The target is a C2 domain-containing protein from Teleostei.

Target sequence: MNNNNMAALVPEIRGLHVDEDESRILRVKVIAGIGLAKKDILGASDPYTRLSLYDPVTGELVSLQTKTIKKTLDPKWNEEFYFKVHPRKHRLLLEVFDENRLVSVFSTL

Starting nanobody, numbered sequentially: QVQLVESGGGLVQVGGSLRLSCVVSGSISSSFLIGWYRQAPGKRREMVADIYSTGVPSYAGSVKGRFTISRDNAKKTSYLQMNNVKPEDTGVYYCRLLPGGDYWGQGTQVTVSS

Folding the sequences together gives this model.
């Protein structure tokens, strides 16, 4: 298990078009979590991933999330999300939760 | 397999209002943005507005404060409310799934007359 809280996240930036203000469409596929941190008891983990696009100056712009997958430490979500981003201004934060407990964090952009 | 159909275009007087609709049919992810674009004669197609599945919108500067985009996810429909229209708003209006570059509608003509 590496120190980067090993959800297998595959962000892909698609340069398919440039809108006004040089924005891009960012495609994020949330494939799976692998070996998420255990609770104290068996079968209690019901993970989901929250994706938050934010501007460090002005705050959150939009938040999306995967479905919750019950009773697993190795969820396979395979869900795709699309964000309109300004790559130099915006940051994307992915957080894996089990109910309200933060289990893993990944940040990009 | 995915289709978008725009409607609601027509003739509108300067300063008037018009509401466009875009109905999406077929099987799509609800996480796609829906966008509105327009093309005036002799010009490139330009972005007008787009909207996340959560309802968070964005607008081109030329239409901010005059146009409002919305969507009804249950009906797979986006609306573009055009208020205080100007002659430069004339053009063919298209809806599109983002980033699906292959999913455009056929367009609906808006003509602003004095």
């Amino acid at each position: 298990m590496n120190n980067n809280n090993m959800a297998a996240l595959v962000p892909e930036i698609r340069g398919l078009h440039v809108d006004e203000d040089e924005s891009r469409i960012l495609r994020v596929k949330v494939i799976a979590g692998i070996g998420l941190a255990k609770k104290d008891i068996l079968g209690a983990s019901d993970p989901y991933t929250r994706l938050s696009l934010y501007d460090p100056v002005t705050g959150e712009l939009v938040s999306l999330q995967t479905k919750t997958i019950k009773k697993t430490l190795d969820p396979k979500w395979n869900e795709e999300f699309y964000f309109k981003v300004h790559p130099r201004k915006h940051r994307l934060l992915l957080e894996v939760f089990d109910e309200n407990r933060l289990v893993s964090v990944f940040s990009t952009l | 397999q995915v289709q978008l159909v725009e409607s609601g275009g027509g003739l509108v007087q300067v300063g008037g209002s018009l509401r466009l609709s875009c109905v999406v049919s077929g099987s799509i992810s609800s996480s796609f943005l829906i966008g509105w674009y327009r093309q005036a004669p002799g010009k490139r197609r330009e972005m007008v507005a787009d909207i996340y599945s959560t309802g968070v919108p964005s607008y081109a500067g030329s239409v901010k404060g005059r146009f409002t985009i919305s969507r009804d996810n249950a009906k797979k429909t986006s609306y573009l409310q055009m208020n205080n229209v100007k002659p430069e708003d004339t053009g063919v209006y298209y809806c599109r799934l983002l980033p699906g570059g292959d999913y455009w509608g056929q367009g609906t003509q808006v003509t602003v007359s004095s």

All structures and binding effects described here are computed, not measured.

What does Ser30Arg do in the binder's CDR1, where serine has no lasting contact with the target?

Prediction: Binding is essentially unchanged. Arg30 hydrogen-bonds to the backbone of target Gln65, apparently to little benefit. The starting design remains the template, the best design so far, on which each round builds.

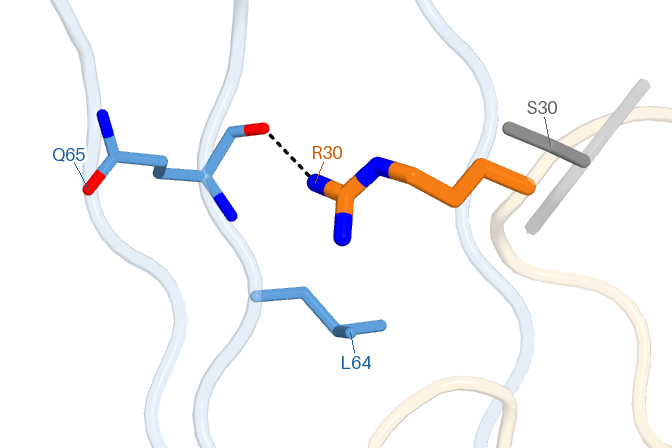
Ser30Arg near target Leu64 and Gln65, with the old side chain gray, the new one orange and target residues blue. Throughout, dashed lines are the polar contacts of just the one model drawn; only those that persist from model to model count as bonds in the text.

Binder Pro99 in CDR3 rests against target Ile25 and Tyr82. How does Pro99Gln fare?

Prediction: It is predicted to bind far better and becomes the template. Gln99 only grazes target Glu80 and Tyr82, but the binder shifts. Its Ser31, Thr54 and Leu98 now meet target Leu64, Val62 and Tyr82, respectively. Its Phe32 and Leu33 leave Tyr82, and Ser31 loses a hydrogen bond to the Glu80 backbone. Removing the rigid proline may let the binder settle differently.

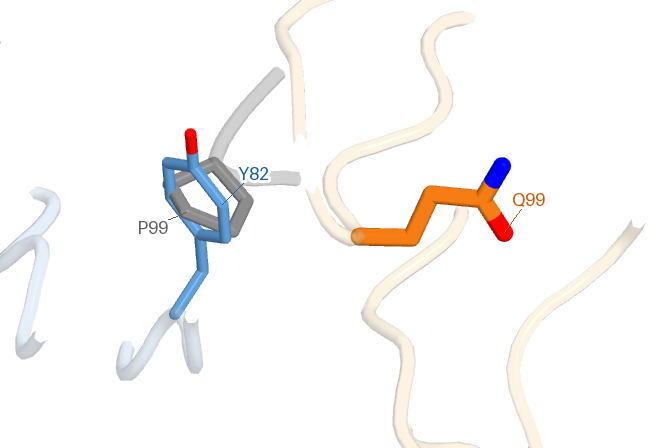
Pro99Gln near target Tyr82, with the old binder superimposed on the new pose.

In CDR2, Asp50 forms a salt bridge with target Lys84, and Val56 brushes target Leu61 and Val62. What follows from Asp50Arg/Val56Pro?

Prediction: Computed binding is far weaker, with no reliable placement of the binder. Arginine may repel Lys84, or proline may distort the loop.

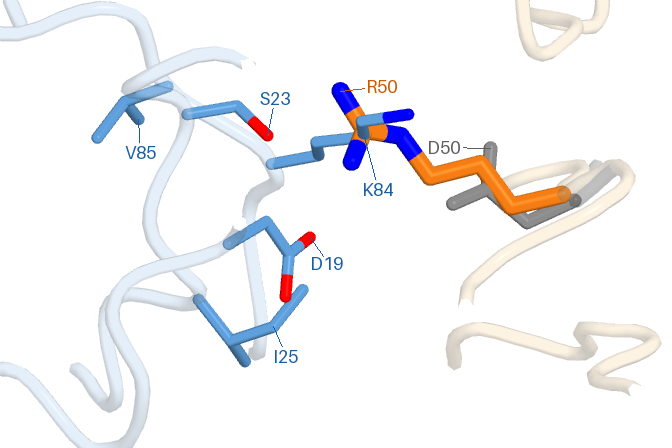
Asp50Arg overlaid on the earlier pose, near target Asp19, Ile25 and Lys84.

What about Thr54Phe, at a CDR2 position lying against target Val62?

Prediction: Modelled affinity decreases sharply, and the binding arrangement becomes uncertain. The ring may be too large for the space threonine fills.

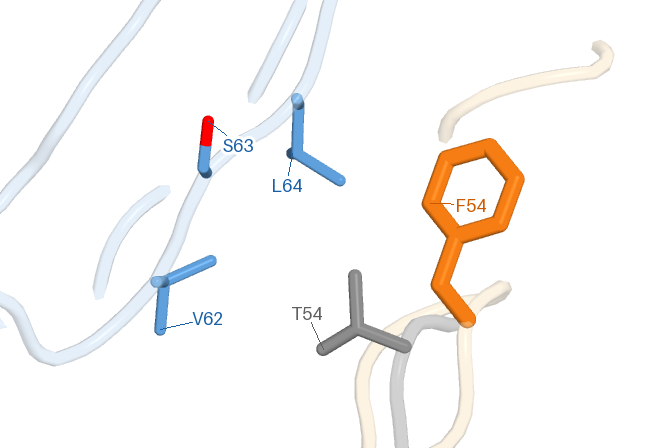
Thr54Phe beside target Val62, Ser63 and Leu64.

Asp50Gln/Gly101Tyr replaces the binder's salt-bridge partner for target Lys84 and a CDR3 glycine skimming target Glu80 and Tyr82. What happens?

Prediction: The pair comes out far behind, without a dependable pose. Lost charge pairing or crowding in CDR3 could be responsible.

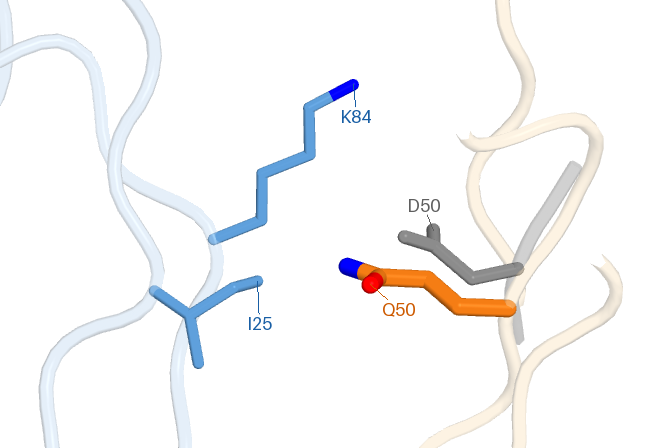
Asp50Gln beside target Ile25 and Lys84.

Gly100 in CDR3 lightly touches target Glu80 and Tyr82. What is the effect of Gly100Gln?

Prediction: The substitution is predicted to be helpful and joins the template. Gln100 lies against target Glu79 and Glu80 and hydrogen-bonds to the Glu80 backbone. A long, neutral, polar side chain probably suits this acidic stretch of strand.

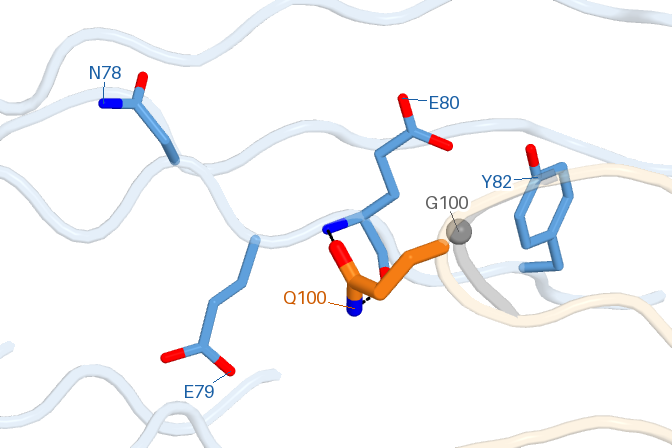
Gly100Gln with target Asn78, Glu79, Glu80 and Tyr82.

Two CDR2 residues share target Lys84, Asp50 through a salt bridge and Ser58 through a hydrogen bond. How does Asp50Leu/Ser58Asp compare?

Prediction: Computed affinity increases, and both substitutions enter the template. Asp58 takes over the salt bridge while Leu50 presses against Lys84, plausibly satisfying both the lysine's charged tip and its hydrocarbon stem. Binder Leu33 gains contact with target Tyr82 and Phe83, and binder Val56 replaces Thr54 against target Val62. Binder Gln100 gives up its hydrogen bond and its contact with target Glu79. Neither substitution can be credited alone.

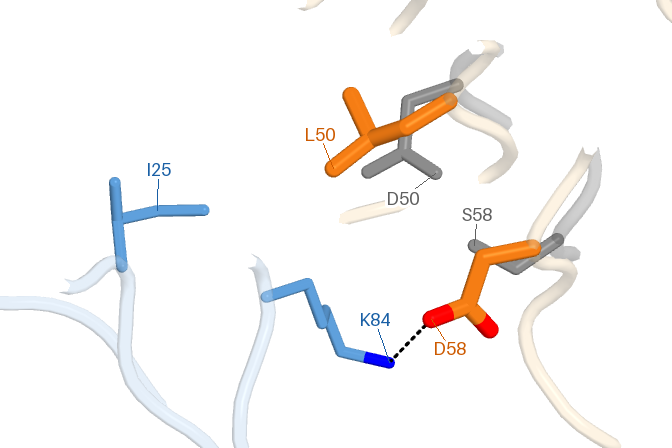
Asp50Leu/Ser58Asp beside target Ile25 and Lys84.

Binder Asp58 now pairs with target Lys84. What does Asp58Ala do?

Prediction: The variant is predicted to bind far worse and finds no convincing placement. Alanine offers no charge, which suggests that the salt bridge anchors this template.

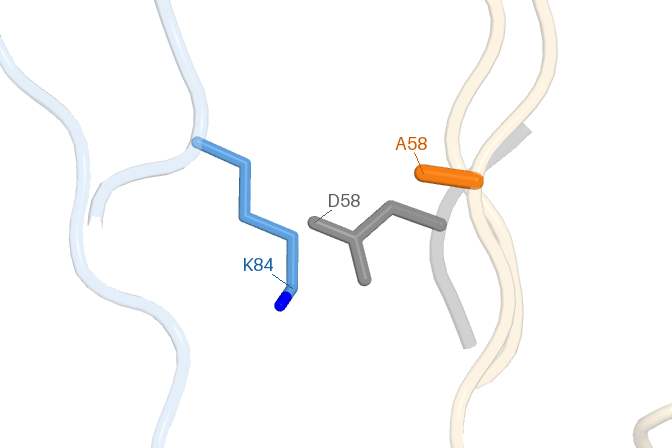
Asp58Ala beside target Lys84.

How does Val56Ile fare, where the binder's valine sits against target Val62?

Prediction: It is predicted to be harmless but no improvement, so the template keeps valine. Ile56 holds the same contact, binder Asp58 adds packing against target Lys84, and binder Gln100 regains its hydrogen bond to the target's Glu80 backbone. Either branched hydrophobic residue seems adequate.

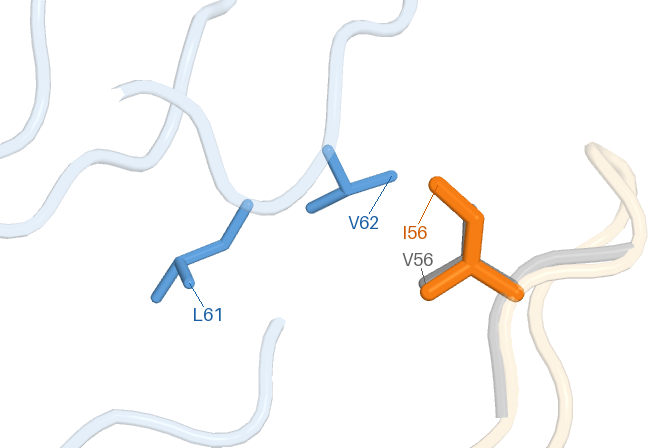
Val56Ile with target Leu61 and Val62.

What if Asp58Tyr puts an aromatic ring in place of the binder aspartate that pairs with target Lys84?

Prediction: Modelled binding is weaker. Tyr58 leans on Lys84 and hydrogen-bonds to target His86, while binder Leu33 and Leu98 lose target Phe83 and Ile25, respectively. The new contacts, unavailable to alanine, may partly offset the missing charge.

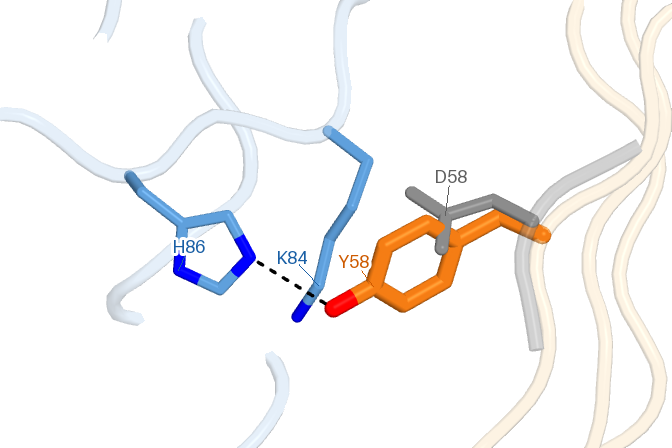
Asp58Tyr with target Lys84 and His86.

Tyr52 in CDR2 nestles against target Val62 and Phe83 and hydrogen-bonds to the target's Lys84 backbone. What comes of Tyr52Val?

Prediction: The substitution is predicted to be very harmful, leaving the binder's position unresolved. Valine cannot make that side-chain hydrogen bond and is probably too short to span the ring's contacts.

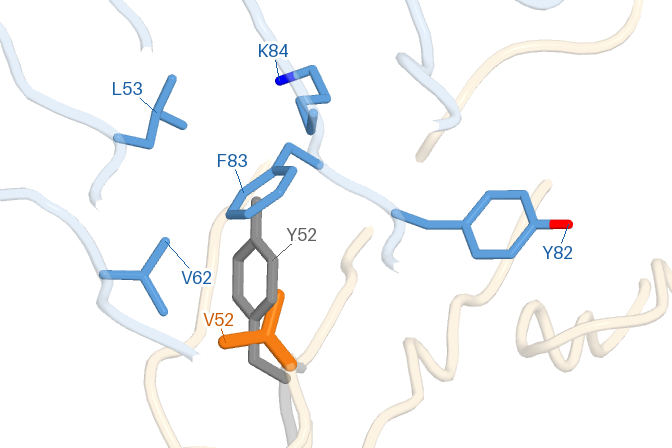
Tyr52Val overlaid on the earlier pose, near target Val62, Phe83 and Lys84.

Binder Leu50 rests on target Lys84, and binder Gly101 grazes target Glu80 and Tyr82. Where does Leu50Tyr/Gly101Val land?

Prediction: It comes out far behind the template. Tyr50 still meets Lys84, but Val101 has no stable contact and binder Asp58 loses its salt bridge. That loss may outweigh new polar links from binder Tyr37 and Arg96 to target Asp19, and from the binder's Gln100 backbone to target Tyr82. Either substitution could be the cause.

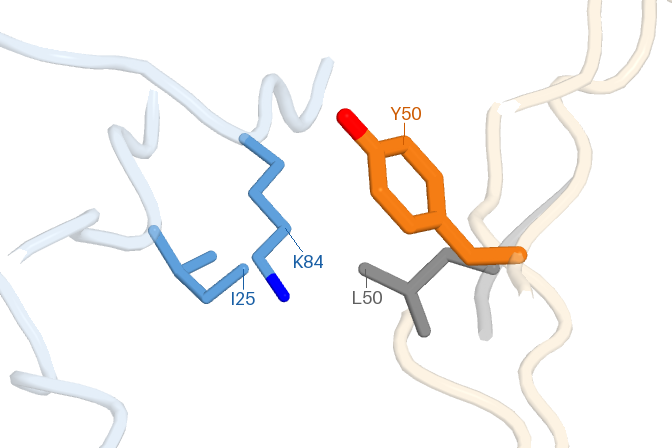
Leu50Tyr beside target Ile25 and Lys84.

What does Val56Pro/Asp58Asn do to a binder whose valine contacts target Val62 and whose aspartate pairs with target Lys84?

Prediction: Expected affinity decreases steeply, and no trustworthy pose emerges. Losing the negative charge is a likely factor, as in the other rounds replacing Asp58, though proline may also strain CDR2.

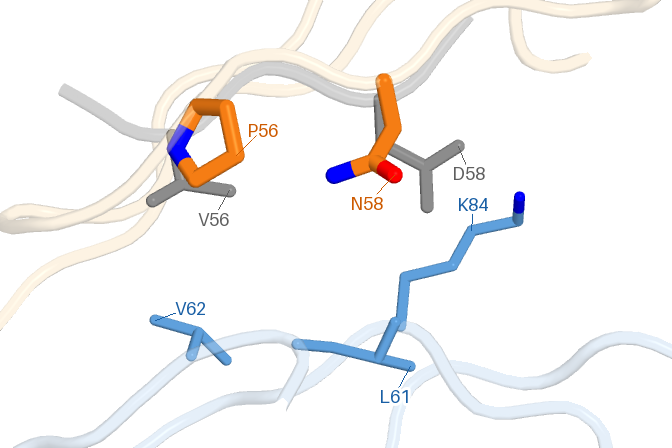
Val56Pro/Asp58Asn overlaid on the earlier pose, near target Leu61, Val62 and Lys84.

Leu33 in CDR1 lies against target Tyr82 and Phe83. How does Leu33Phe compare?

Prediction: This design is predicted to bind worse. Phe33 keeps Tyr82 but trades Phe83 for target Ile25, and binder Gln100 gains a hydrogen bond to the target's Asn78 backbone. The flat ring may fit the aromatic pair less well than leucine does.

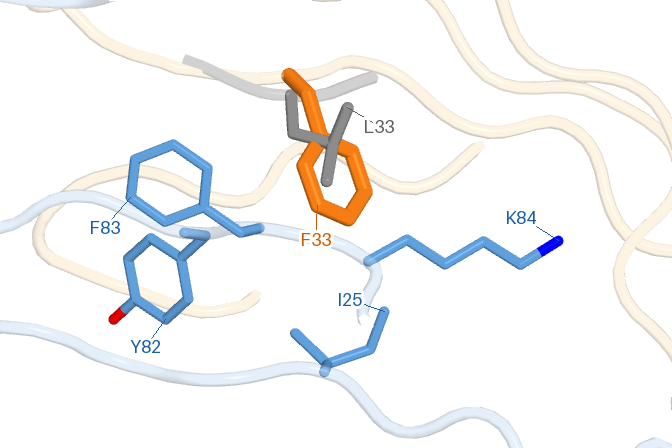
Leu33Phe with target Ile25, Tyr82, Phe83 and Lys84.

In CDR2, Leu50 presses on target Lys84 and Ser53 just reaches target Leu64. What results from Leu50Thr/Ser53Thr?

Prediction: Computed binding is much weaker. Thr50 only brushes Lys84, and Thr53 remains in marginal contact with Leu64. Reduced packing on the lysine is a plausible cause, but this round does not separate the substitutions.

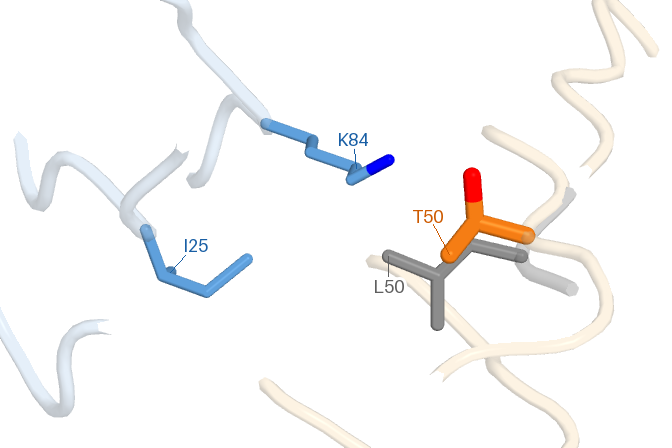
Leu50Thr beside target Ile25 and Lys84.

Binder Tyr52 contacts target Val62 and Phe83 and hydrogen-bonds to the backbone of target Lys84. What happens with Tyr52Phe?

Prediction: Modelled affinity decreases greatly, and the binder cannot be placed with confidence. Only the hydroxyl is removed, so its hydrogen bond appears to be something a ring alone cannot replace.

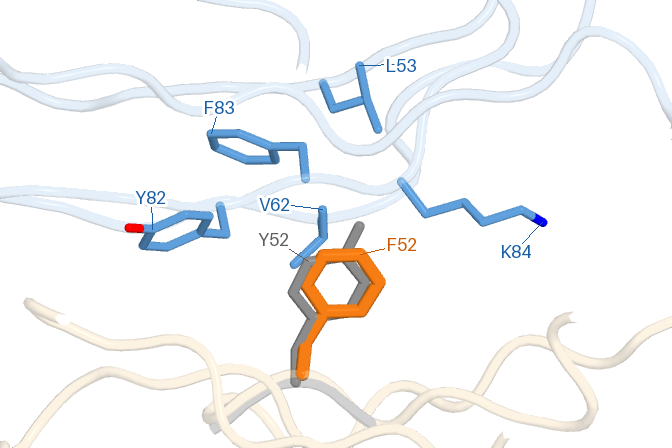
Tyr52Phe overlaid on the earlier pose, near target Val62, Phe83 and Lys84.

The best design overall carries Asp50Leu/Ser58Asp/Pro99Gln/Gly100Gln and is predicted to bind far better than the starting nanobody.

Final sequence: QVQLVESGGGLVQVGGSLRLSCVVSGSISSSFLIGWYRQAPGKRREMVALIYSTGVPDYAGSVKGRFTISRDNAKKTSYLQMNNVKPEDTGVYYCRLLQQGDYWGQGTQVTVSS

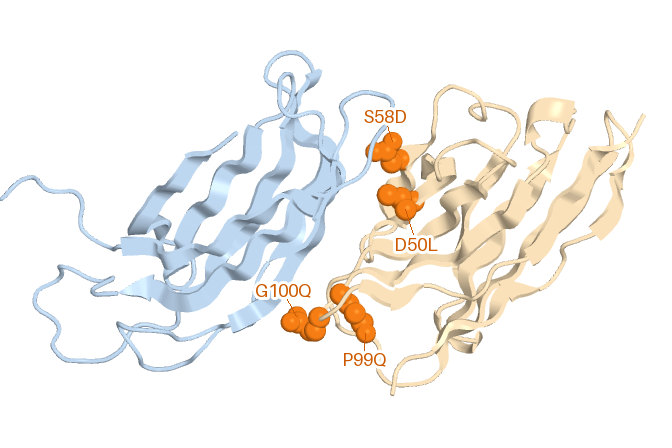
The final complex, with the target pale blue, the binder pale orange and side chains that differ from the start as orange spheres.

What does this target want from a binder?

The predictions favor a CDR2 that surrounds target Lys84: aspartate at 58 for its charge, tyrosine at 52 for its backbone, and probably leucine at 50 for its stem, although 50 is never changed alone. Valine or isoleucine at binder position 56 covers target Val62. Binder Leu33 and Leu98 cover the hydrophobic patch of target Ile25, Tyr82 and Phe83. In CDR3, glutamine is favored over proline at 99, where the final backbone hydrogen-bonds to target Tyr82, and over glycine at 100, beside target Glu80.

The predictions argue against removing the binder's Tyr52 hydroxyl or Asp58 charge, and against phenylalanine at 33 or 54. Proline at 56 and larger residues at 101 are also suspect, though they appear only in paired substitutions.